# Reshaping a minibinder against 3-dehydroquinate dehydratase

The starting design is a helical minibinder of 73 residues, modelled against 3-dehydroquinate dehydratase from Alphaproteobacteria.

Target sequence: MIYGSGQGPEMDRILESVAHDLAADGLRLAGAVQHTAHPASSPRCGMVLEDLGSGGIHPIAVDPDIEVQGCRMEPEKIETLAMLAGEAIDRGADLFVLNRFGKNEIAGRGYRDVISEAVSRGIPVLVGVSSANAGKWDAFASAGYERLDIDGEAARAWCRKAVDARRRQREQTCLMKT

Starting binder: SRLRRRIAELLERYRGDPEVRAHLERARERAPRLDPAALRRMAPGEIRGFYLQVAADILRALEQHKEDVARAQ

A model of the two together, with the target as the first chain:
């Protein structure tokens, strides 16, 4: 999903809601969503990164220039969280969700490699991309993507259809071998 | 496992920092259960909790390193 300047918070809420709804339906998720922190859970940091495969909540600073202990998303932390998402893919994730394809992924770090791995395994991938990063996303994805409106119902419908289609394909392959 | 490889890398990188290693050793003690056969025998909630614990130990080790560097300066 590609969003314009100022639509980031709405995109974050939509993708968070979609991920939680689909997990509640029993889908095994991988990836991460960054969203506004609940005041009781992270009052100092303002935002959290939620790892979808484990359910882990990791505080992050709203402003990266503000030095708050434990809120920095340092490169080594990001790489560790991306490996955790890769473990969820290895366990058999039904869907990969990342609400922000950003500067780390553009630079070849962060979640970039696990996105590629999810795609290579035929796992449906739902990604949030700002309009400023759309060109870099397109260079990475090479036109192998569908553009969705910023709409939670459309995103949920797409995800369910993609997951069902993948399951049918995998079932057909299994029957052909027998 | 990706996490087992990561733990091994970090143990080597930080072998000179006992407090960082202590966190990584806890993660390594859990790491044998990252075997696919063992994971298949676990309940879904148990798997999620296990990955949370392994990740928490690794992330705490990284934070400990930052604290140790800051203290040395």
């Amino acid at each position: 999903m590609i969003y314009g300047s100022g639509q980031g918070p709405e995109m974050d809420r939509i993708l968070e809601s979609v991920a939680h709804d689909l997990a509640a339906d029993g889908l095994r998720l991988a990836g991460a969503v960054q969203h506004t922190a609940h005041p009781a859970s992270s009052p100092r940091c303002g935002m959290v990164l939620e790892d979808l495969g484990s359910g882990g909540i990791h505080p992050i600073a709203v402003d990266p220039d503000i030095e708050v202990q434990g809120c920095r998303m340092e490169p080594e932390k990001i790489e560790t969280l991306a490996m955790l998402a890769g473990e969820a893919i290895d366990r058999g994730a039904d869907l990969f969700v990342l609400n922000r394809f950003g500067k780390n992924e553009i630079a070849g770090r962060g979640y970039r490699d696990v996105i590629s791995e999810a795609v290579s395994r035929g796992i449906p991938v739902l990604v949030g991309v700002s309009s400023a990063n759309a060109g870099k996303w397109d260079a990475f994805a090479s036109a192998g993507y569908e553009r969705l409106d910023i709409d939670g119902e459309a995103a949920r419908a797409w995800c369910r259809k993609a997951v069902d289609a993948r399951r049918r394909q995998r079932e057909q392959t299994c029957l052909m071998k027998t | 496992s990706r996490l087992r490889r990561r733990i091994a890398e970090l143990l080597e990188r930080y072998r000179g920092d006992p407090e960082v290693r202590a966190h990584l050793e806890r993660a390594r003690e859990r790491a044998p259960r990252l075997d696919p056969a063992a994971l298949r025998r676990m309940a879904p909630g148990e798997i999620r909790g296990f990955y949370l614990q392994v990740a928490a130990d690794i992330l705490r080790a990284l934070e400990q390193h930052k604290e140790d560097v800051a203290r040395a300066q």

The binder lays its first and fourth helices against a target helix that carries both charged and hydrophobic side chains. From helix 1, R2 forms salt bridges with target D90 and E117, while R6 and R13 pair with target E76. From helix 4, Y51 rests on target L84, E87 and R91, and I58, L59 and L62 gather around target K77 and T80.

All structures and effects described here come from computation, with no experimental measurement. Each candidate makes several replacements in the reference, the best design so far, and is compared with it.

## R48K+A55V+L59A+L62D

On helix 4, R48 touches target G53 and S54, A55 meets target L84, and the two leucines cover target E76, K77 and T80. What happens when all four change?

Result: Predicted affinity falls sharply, and the starting design remains the reference. No reliable pose emerges. Shrinking one leucine and making the other acidic near target E76 may be costly, though neither replacement is tested alone.

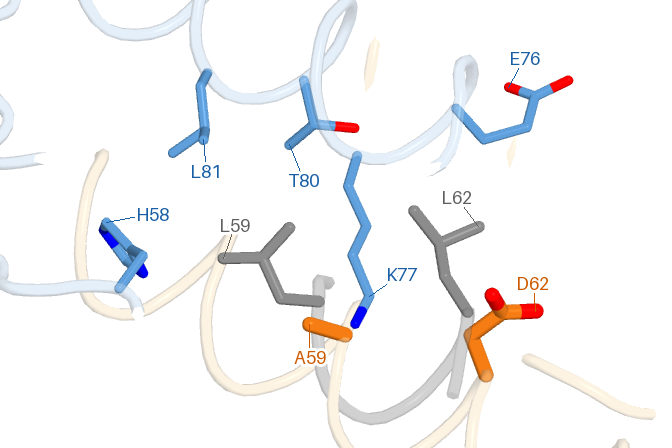
L59A+L62D overlaid on the reference pose near target E76, K77 and T80, with old side chains gray, new ones orange and target residues blue. Dashes in these pictures mark polar contacts in a single prediction; the text follows the consensus of the predictions, so the two can differ.

## R48M+Y51D

Binder R48 hydrogen-bonds to the backbone of target G53, and Y51 to target E87. How do methionine and aspartate fare in their places?

Result: Computed binding goes down, and the candidate cannot be placed with confidence. Aspartate removes the ring and would put a negative charge near target E87, a plausible penalty.

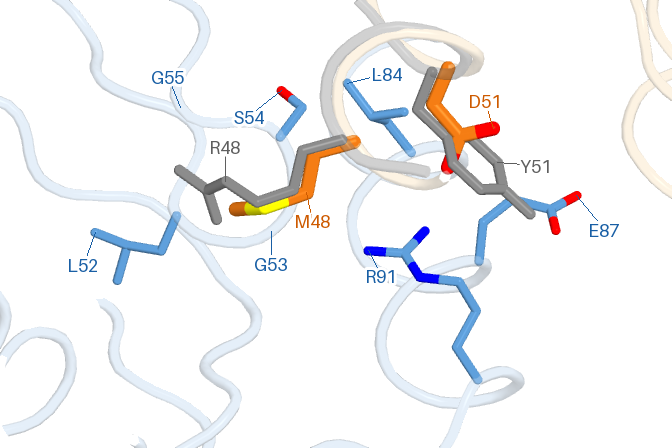
Y51D+R48M overlaid on the reference pose, with target G53, S54, L84, E87 and R91.

## R6H+L59F

Binder R6 pairs with target E76 and contacts target T80 and M83, while L59 lies against target K77 and T80. What do two rings do here?

Result: Predicted affinity rises, and this candidate becomes the reference. H6 gives up the salt bridge but keeps a hydrogen bond to target T80, nestling against target E79 and M83. F59 retains the leucine's partners and adds target H58 and L81. Fuller packing is a likely reason, though either replacement could be responsible.

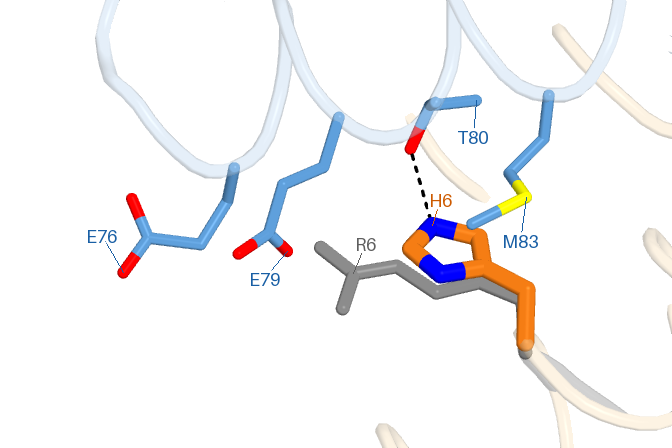
R6H beside target E76, E79, T80 and M83.

## L3A+E63D

Binder L3 leans on target E87 and hydrogen-bonds to it through the backbone, and E63 forms a salt bridge with target K77. What follows from shortening both?

Result: Computed binding goes up, so both replacements carry forward. A3 keeps the backbone bond, which needs no large side chain, and now touches target M83. D63 still pairs with target K77, although it sits near the like charge of target E74. A few polar contacts disappear elsewhere, so the contacts do not clearly explain the gain.

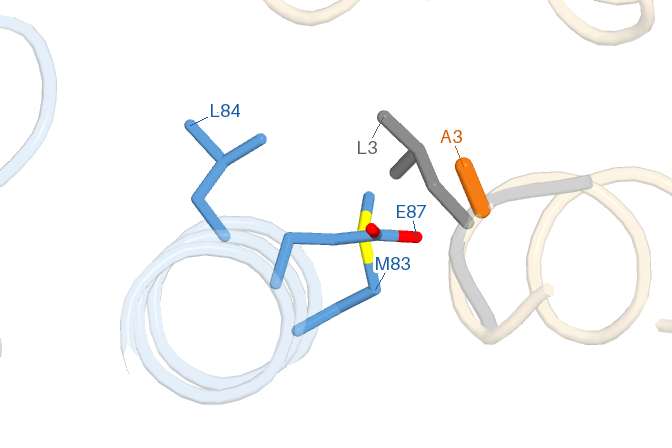
L3A with target M83, L84 and E87.

## R48Q+Y51F+L62I+K66F

In the reference, R48 touches target S54, Y51 hydrogen-bonds to target E87, L62 rests on target E76 and K77, and K66 pairs with target E74. How does a less polar helix 4 perform?

Result: Predicted affinity is much lower. F51 still touches target E87 but loses the hydrogen bond and its packing on target L84 and R91. F66 meets target I66 and E74 without a salt bridge, Q48 reaches target G53 and R91, and I62 keeps the leucine's partners. The lost polar bonds may contribute, including those from the backbone of binder R2 and A3 to target E87.

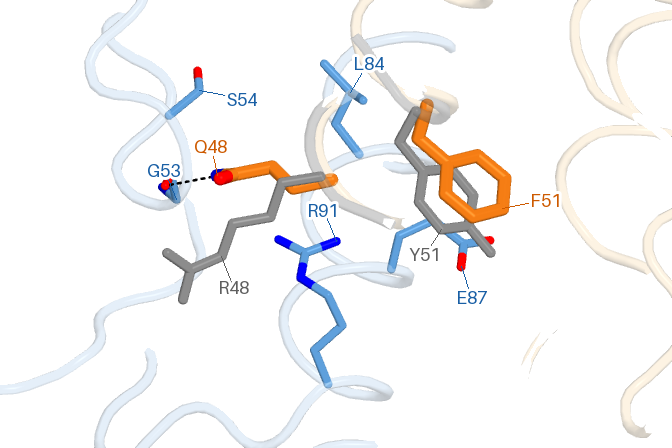
Y51F+R48Q near target G53, L84, E87 and R91, with the reference overlaid on the new pose.

## A38N+A55G

Binder A38, in helix 3, has no lasting target contact, and A55 only grazes target H58 and L84. Do these alanines matter?

Result: Computed binding is about the same, and the reference stays. N38 remains off the interface and G55 brushes target L84, suggesting that neither alanine contributes much.

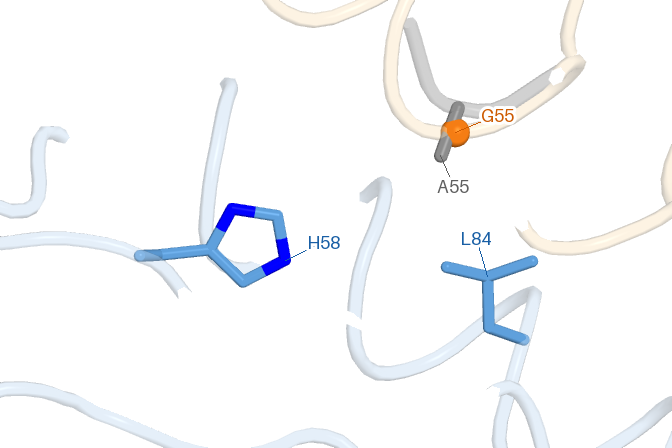
A55G next to target H58 and L84.

## R2I+Y51M+A55D+I58V

Binder R2 bridges to target D90 and E117, Y51 and A55 lie by target L84, and I58 rests on target T80. What is the effect of replacing them together?

Result: Predicted affinity falls steeply, with no dependable pose. Isoleucine cannot form arginine's salt bridges and methionine lacks tyrosine's hydroxyl, so both helices probably lose anchors.

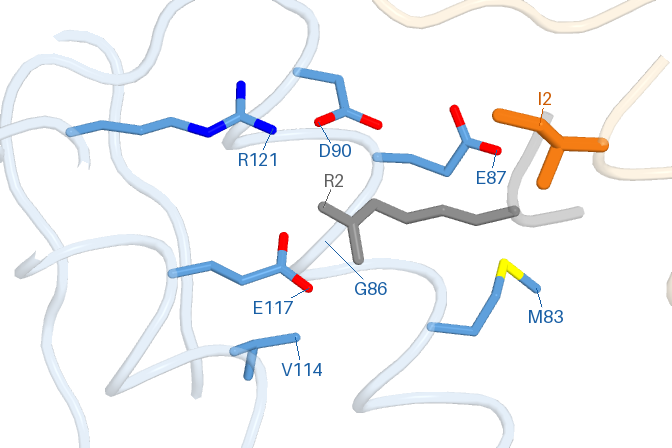
R2I overlaid on the reference pose, with target G86, E87, D90 and E117.

## G45A+L52A

On helix 4, G45 makes no persistent target contact, while L52 touches target S54. What does alanine do at both sites?

Result: Predicted affinity is essentially unchanged, and the pair is not adopted. A45 stays clear of the target and A52 only skims target S54, so the leucine's contact appears dispensable.

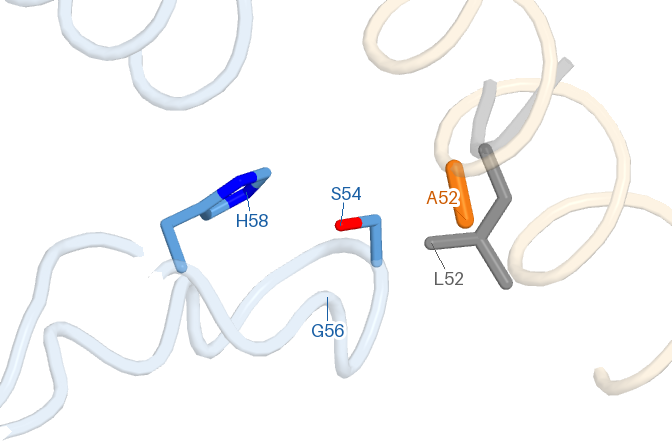
L52A near target S54, G56 and H58.

## R2Y+D63H

Besides its salt bridges, binder R2 hydrogen-bonds to the backbone of target G86. D63 pairs with target K77. How do rings compare with these charges?

Result: Computed binding goes down a long way, and the binder's placement is uncertain. The likely cost is losing salt bridges at both ends of the site.

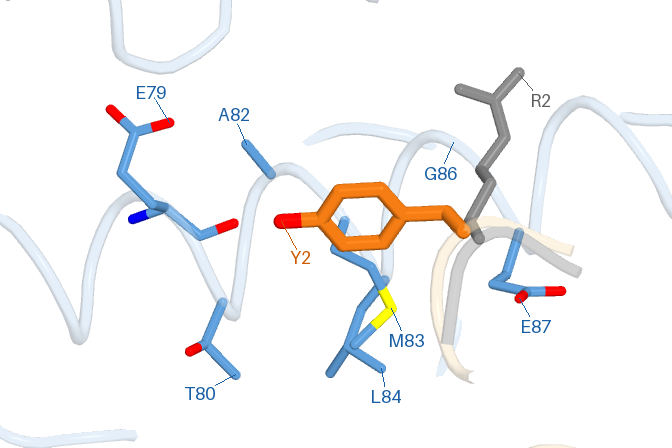
R2Y overlaid on the reference pose, with target M83, G86 and E87.

## L52I+F59W

Binder L52 touches target S54, and F59 sits among target H58, K77, T80 and L81. What comes of an isoleucine and a larger ring?

Result: Predicted affinity is far lower. Both residues keep their partners, with I52 adding target G56 and W59 adding target M73, so the contacts do not explain the drop. Tryptophan may fit awkwardly, or isoleucine, which branches close to the backbone, may suit the helix less well.

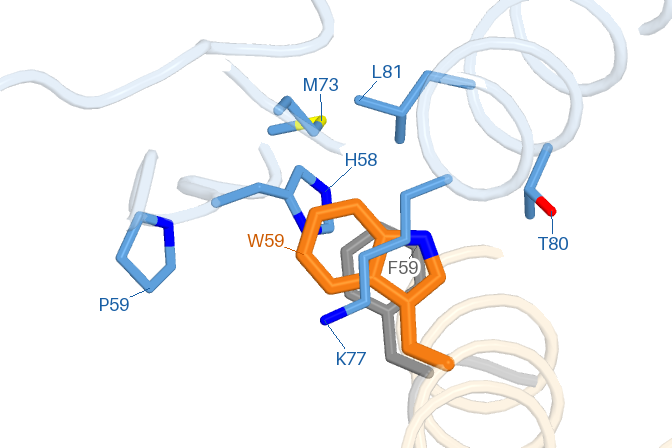
F59W among target H58, M73, K77, T80 and L81.

## R2E+A3F+H6E+F59L

Binder R2, A3 and H6 all touch target M83, amid the target acids E79, E87 and D90. F59 reaches target H58 and L81. What if helix 1 gains two glutamates and a ring while position 59 returns to leucine?

Result: Predicted affinity falls heavily, and no convincing pose is found. Repulsion between the new glutamates and the acidic surface is a reasonable suspect, though the other replacements may add to it.

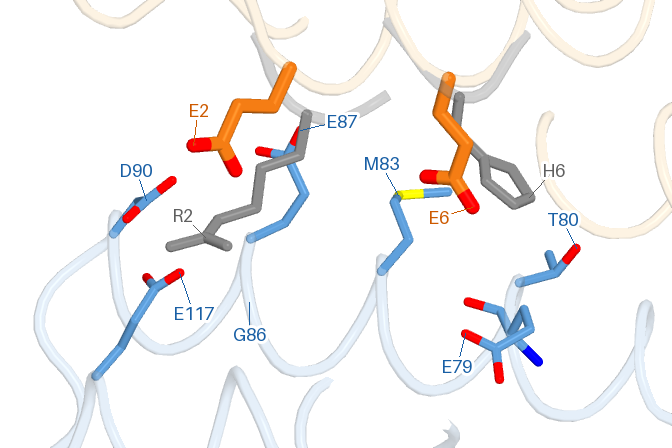
R2E+H6E overlaid on the reference pose, with target E79, E87, D90 and E117.

## H6A+L34E+Y51P

Binder H6 hydrogen-bonds to target T80 and Y51 to target E87, while L34 in helix 2 has no regular partner on the target. How does the design respond to alanine, glutamate and proline?

Result: Computed binding goes down sharply. The binder adopts a different pose, where A6 and E34 make no lasting contact and P51 only grazes target R112 and F140. Removing two rings, and perhaps distorting helix 4 with proline, could explain the move.

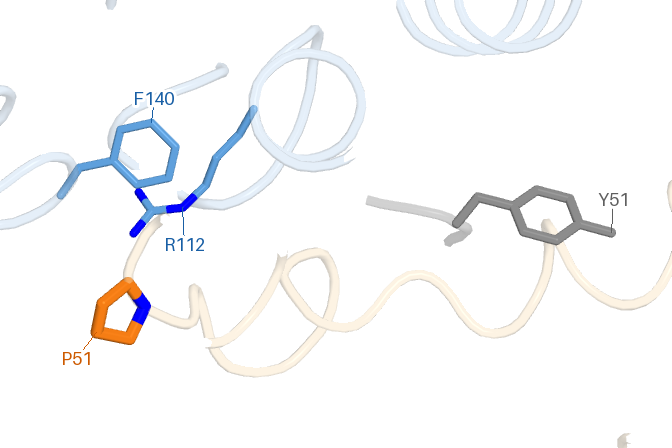
Y51P near target R112 and F140, with the reference overlaid on the new pose.

## G45A+F50T+L52A+A70R

Of these helix 4 residues, only L52 consistently touches the target, at S54. What happens when F50T and A70R join the earlier alanine pair?

Result: Predicted affinity is higher, and all four enter the reference. A52 lightly brushes target S54, G56 and H58, and the other three stay off the interface. Since the alanine pair alone makes little difference, the gain probably involves F50T or A70R. Direct contacts do not account for it.

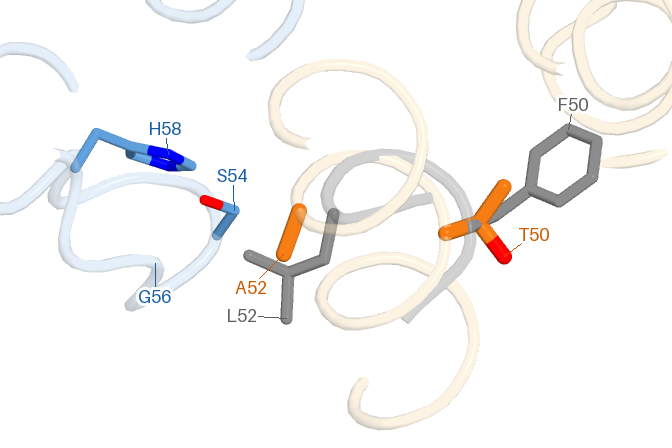
L52A+F50T with target S54, G56 and H58.

## R2E+R13K+Y51P+K66E

Binder R2 pairs with target D90 and E117, R13 with target E76, and K66 with target E74, while Y51 bonds to target E87. What do two charge reversals, a lysine and a proline bring?

Result: Predicted affinity is much lower, without a trustworthy pose. Both reversals would set acid against acid, and proline may again disturb helix 4.

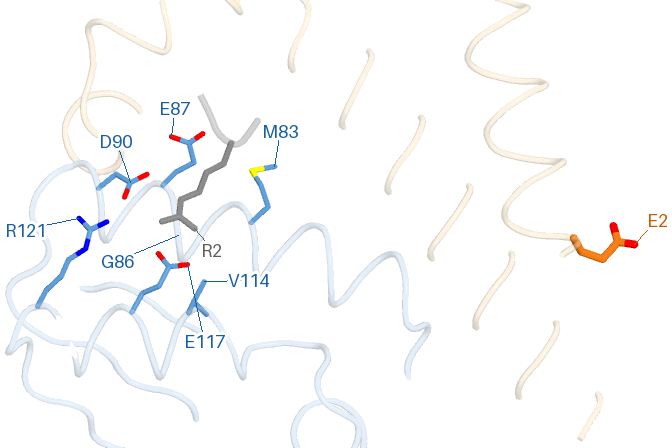
R2E overlaid on the reference pose, with target E87, D90, E117 and R121.

## Y51H+D63Q

Binder Y51 spans target L84, E87 and R91, and D63 pairs with target K77. How do two other polar side chains fare?

Result: Computed binding goes down steeply. H51 still touches target L84 and E87 but loses the hydrogen bond and the contact with target R91. Q63 has no stable partner. Either loss could matter, and the two cannot be separated here.

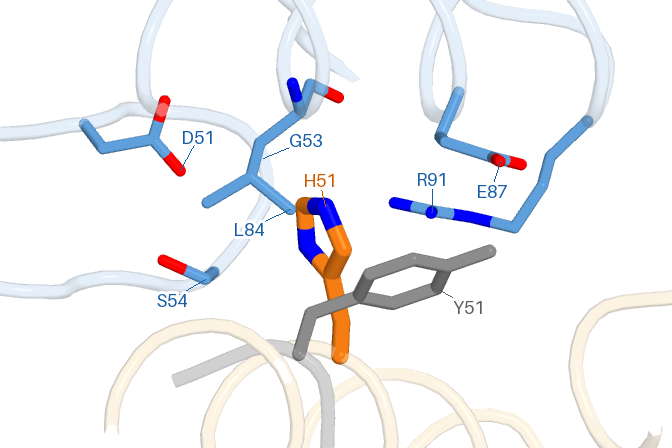
Y51H beside target L84, E87 and R91.

## R13K+V54I+A55G

Binder R13 forms a salt bridge with target E76, V54 is off the interface, and A55 now rests on target L84. What do three modest replacements add up to?

Result: Predicted affinity rises, making this the reference. K13 keeps the salt bridge and also packs against target E76, I54 makes no lasting contact, and G55 skims target H58 and L84. Lysine's fit or packing within the binder might help, but no replacement is isolated.

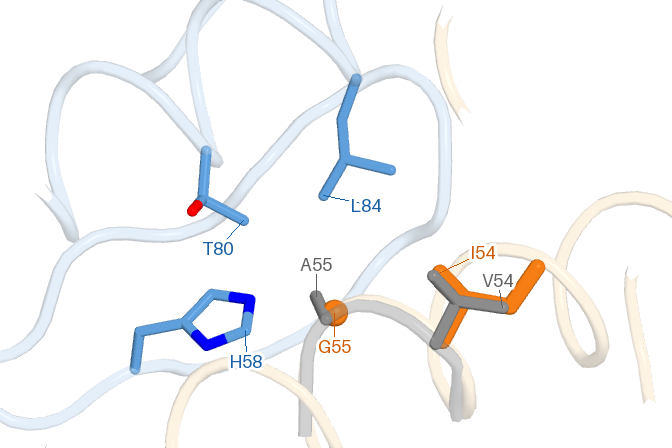
A55G+V54I with target H58, T80 and L84.

## H6Q+Y51H+F59Q+L62K

Binder H6 and F59 both contact target T80, Y51 bonds to target E87, and L62 lies along target E76 and K77. What happens with a more polar set?

Result: Computed binding goes down greatly, and the reference stands. No pose is reliable, but the loss of aromatic and hydrophobic packing along the target helix is a likely cause.

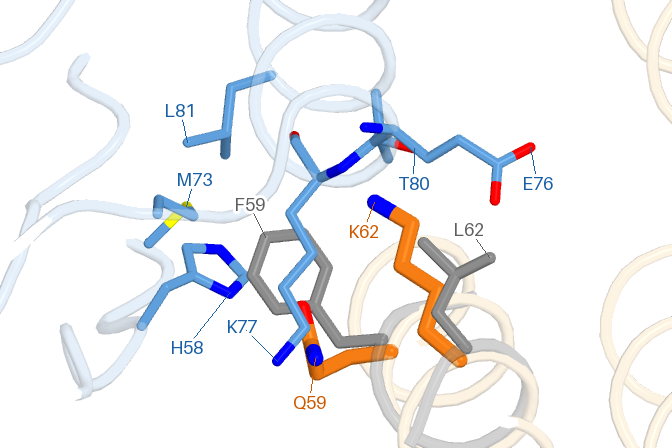
F59Q+L62K overlaid on the reference pose, with target H58, E76, K77, T80 and L81.

## The resulting design

The best design is the candidate made by R13K+V54I+A55G. Relative to the start it carries L3A+R6H+R13K+G45A+F50T+L52A+V54I+A55G+L59F+E63D+A70R, and its predicted affinity is far higher.

Final binder: SRARRHIAELLEKYRGDPEVRAHLERARERAPRLDPAALRRMAPAEIRGTYAQIGADIFRALDQHKEDVRRAQ

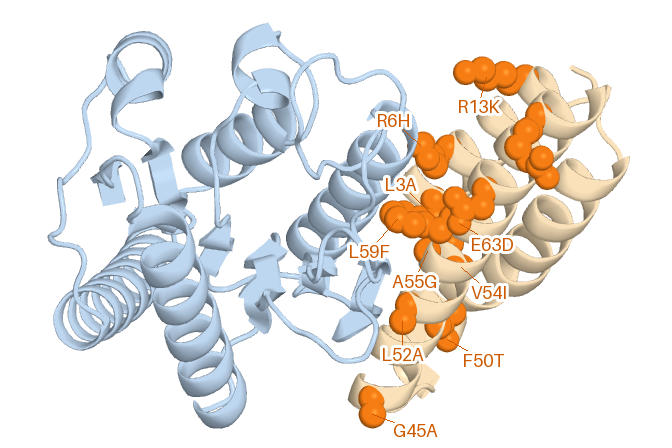
The whole final complex, with the target pale blue, the binder pale orange and side chains that differ from the start as orange spheres.

## What this target wants from a binder

Because the replacements come in groups, preferences at single positions are inferences. The predictions favor positive charges facing the target's acids: binder R2 against target D90 and E117, lysine or arginine at position 13 against target E76, and K66 against target E74. An acid at binder position 63 complements target K77.

Between these charges, they favor rings and hydrophobic side chains. Binder H6 packs and hydrogen-bonds at target T80, F59 spans target H58, K77, T80 and L81, and I58 and L62 pack alongside it. Binder Y51 combines packing on target L84 and R91 with a hydrogen bond to target E87. Small residues are accepted at binder positions 3, 52 and 55.

Every candidate that replaces binder R2 or Y51 has lower predicted affinity, so both are worth keeping. The predictions also argue against acids at binder positions 2, 6, 62 and 66, proline in helix 4, and assuming that a bigger side chain helps: the candidate with W59 touches more of the target, yet its computed binding goes down sharply.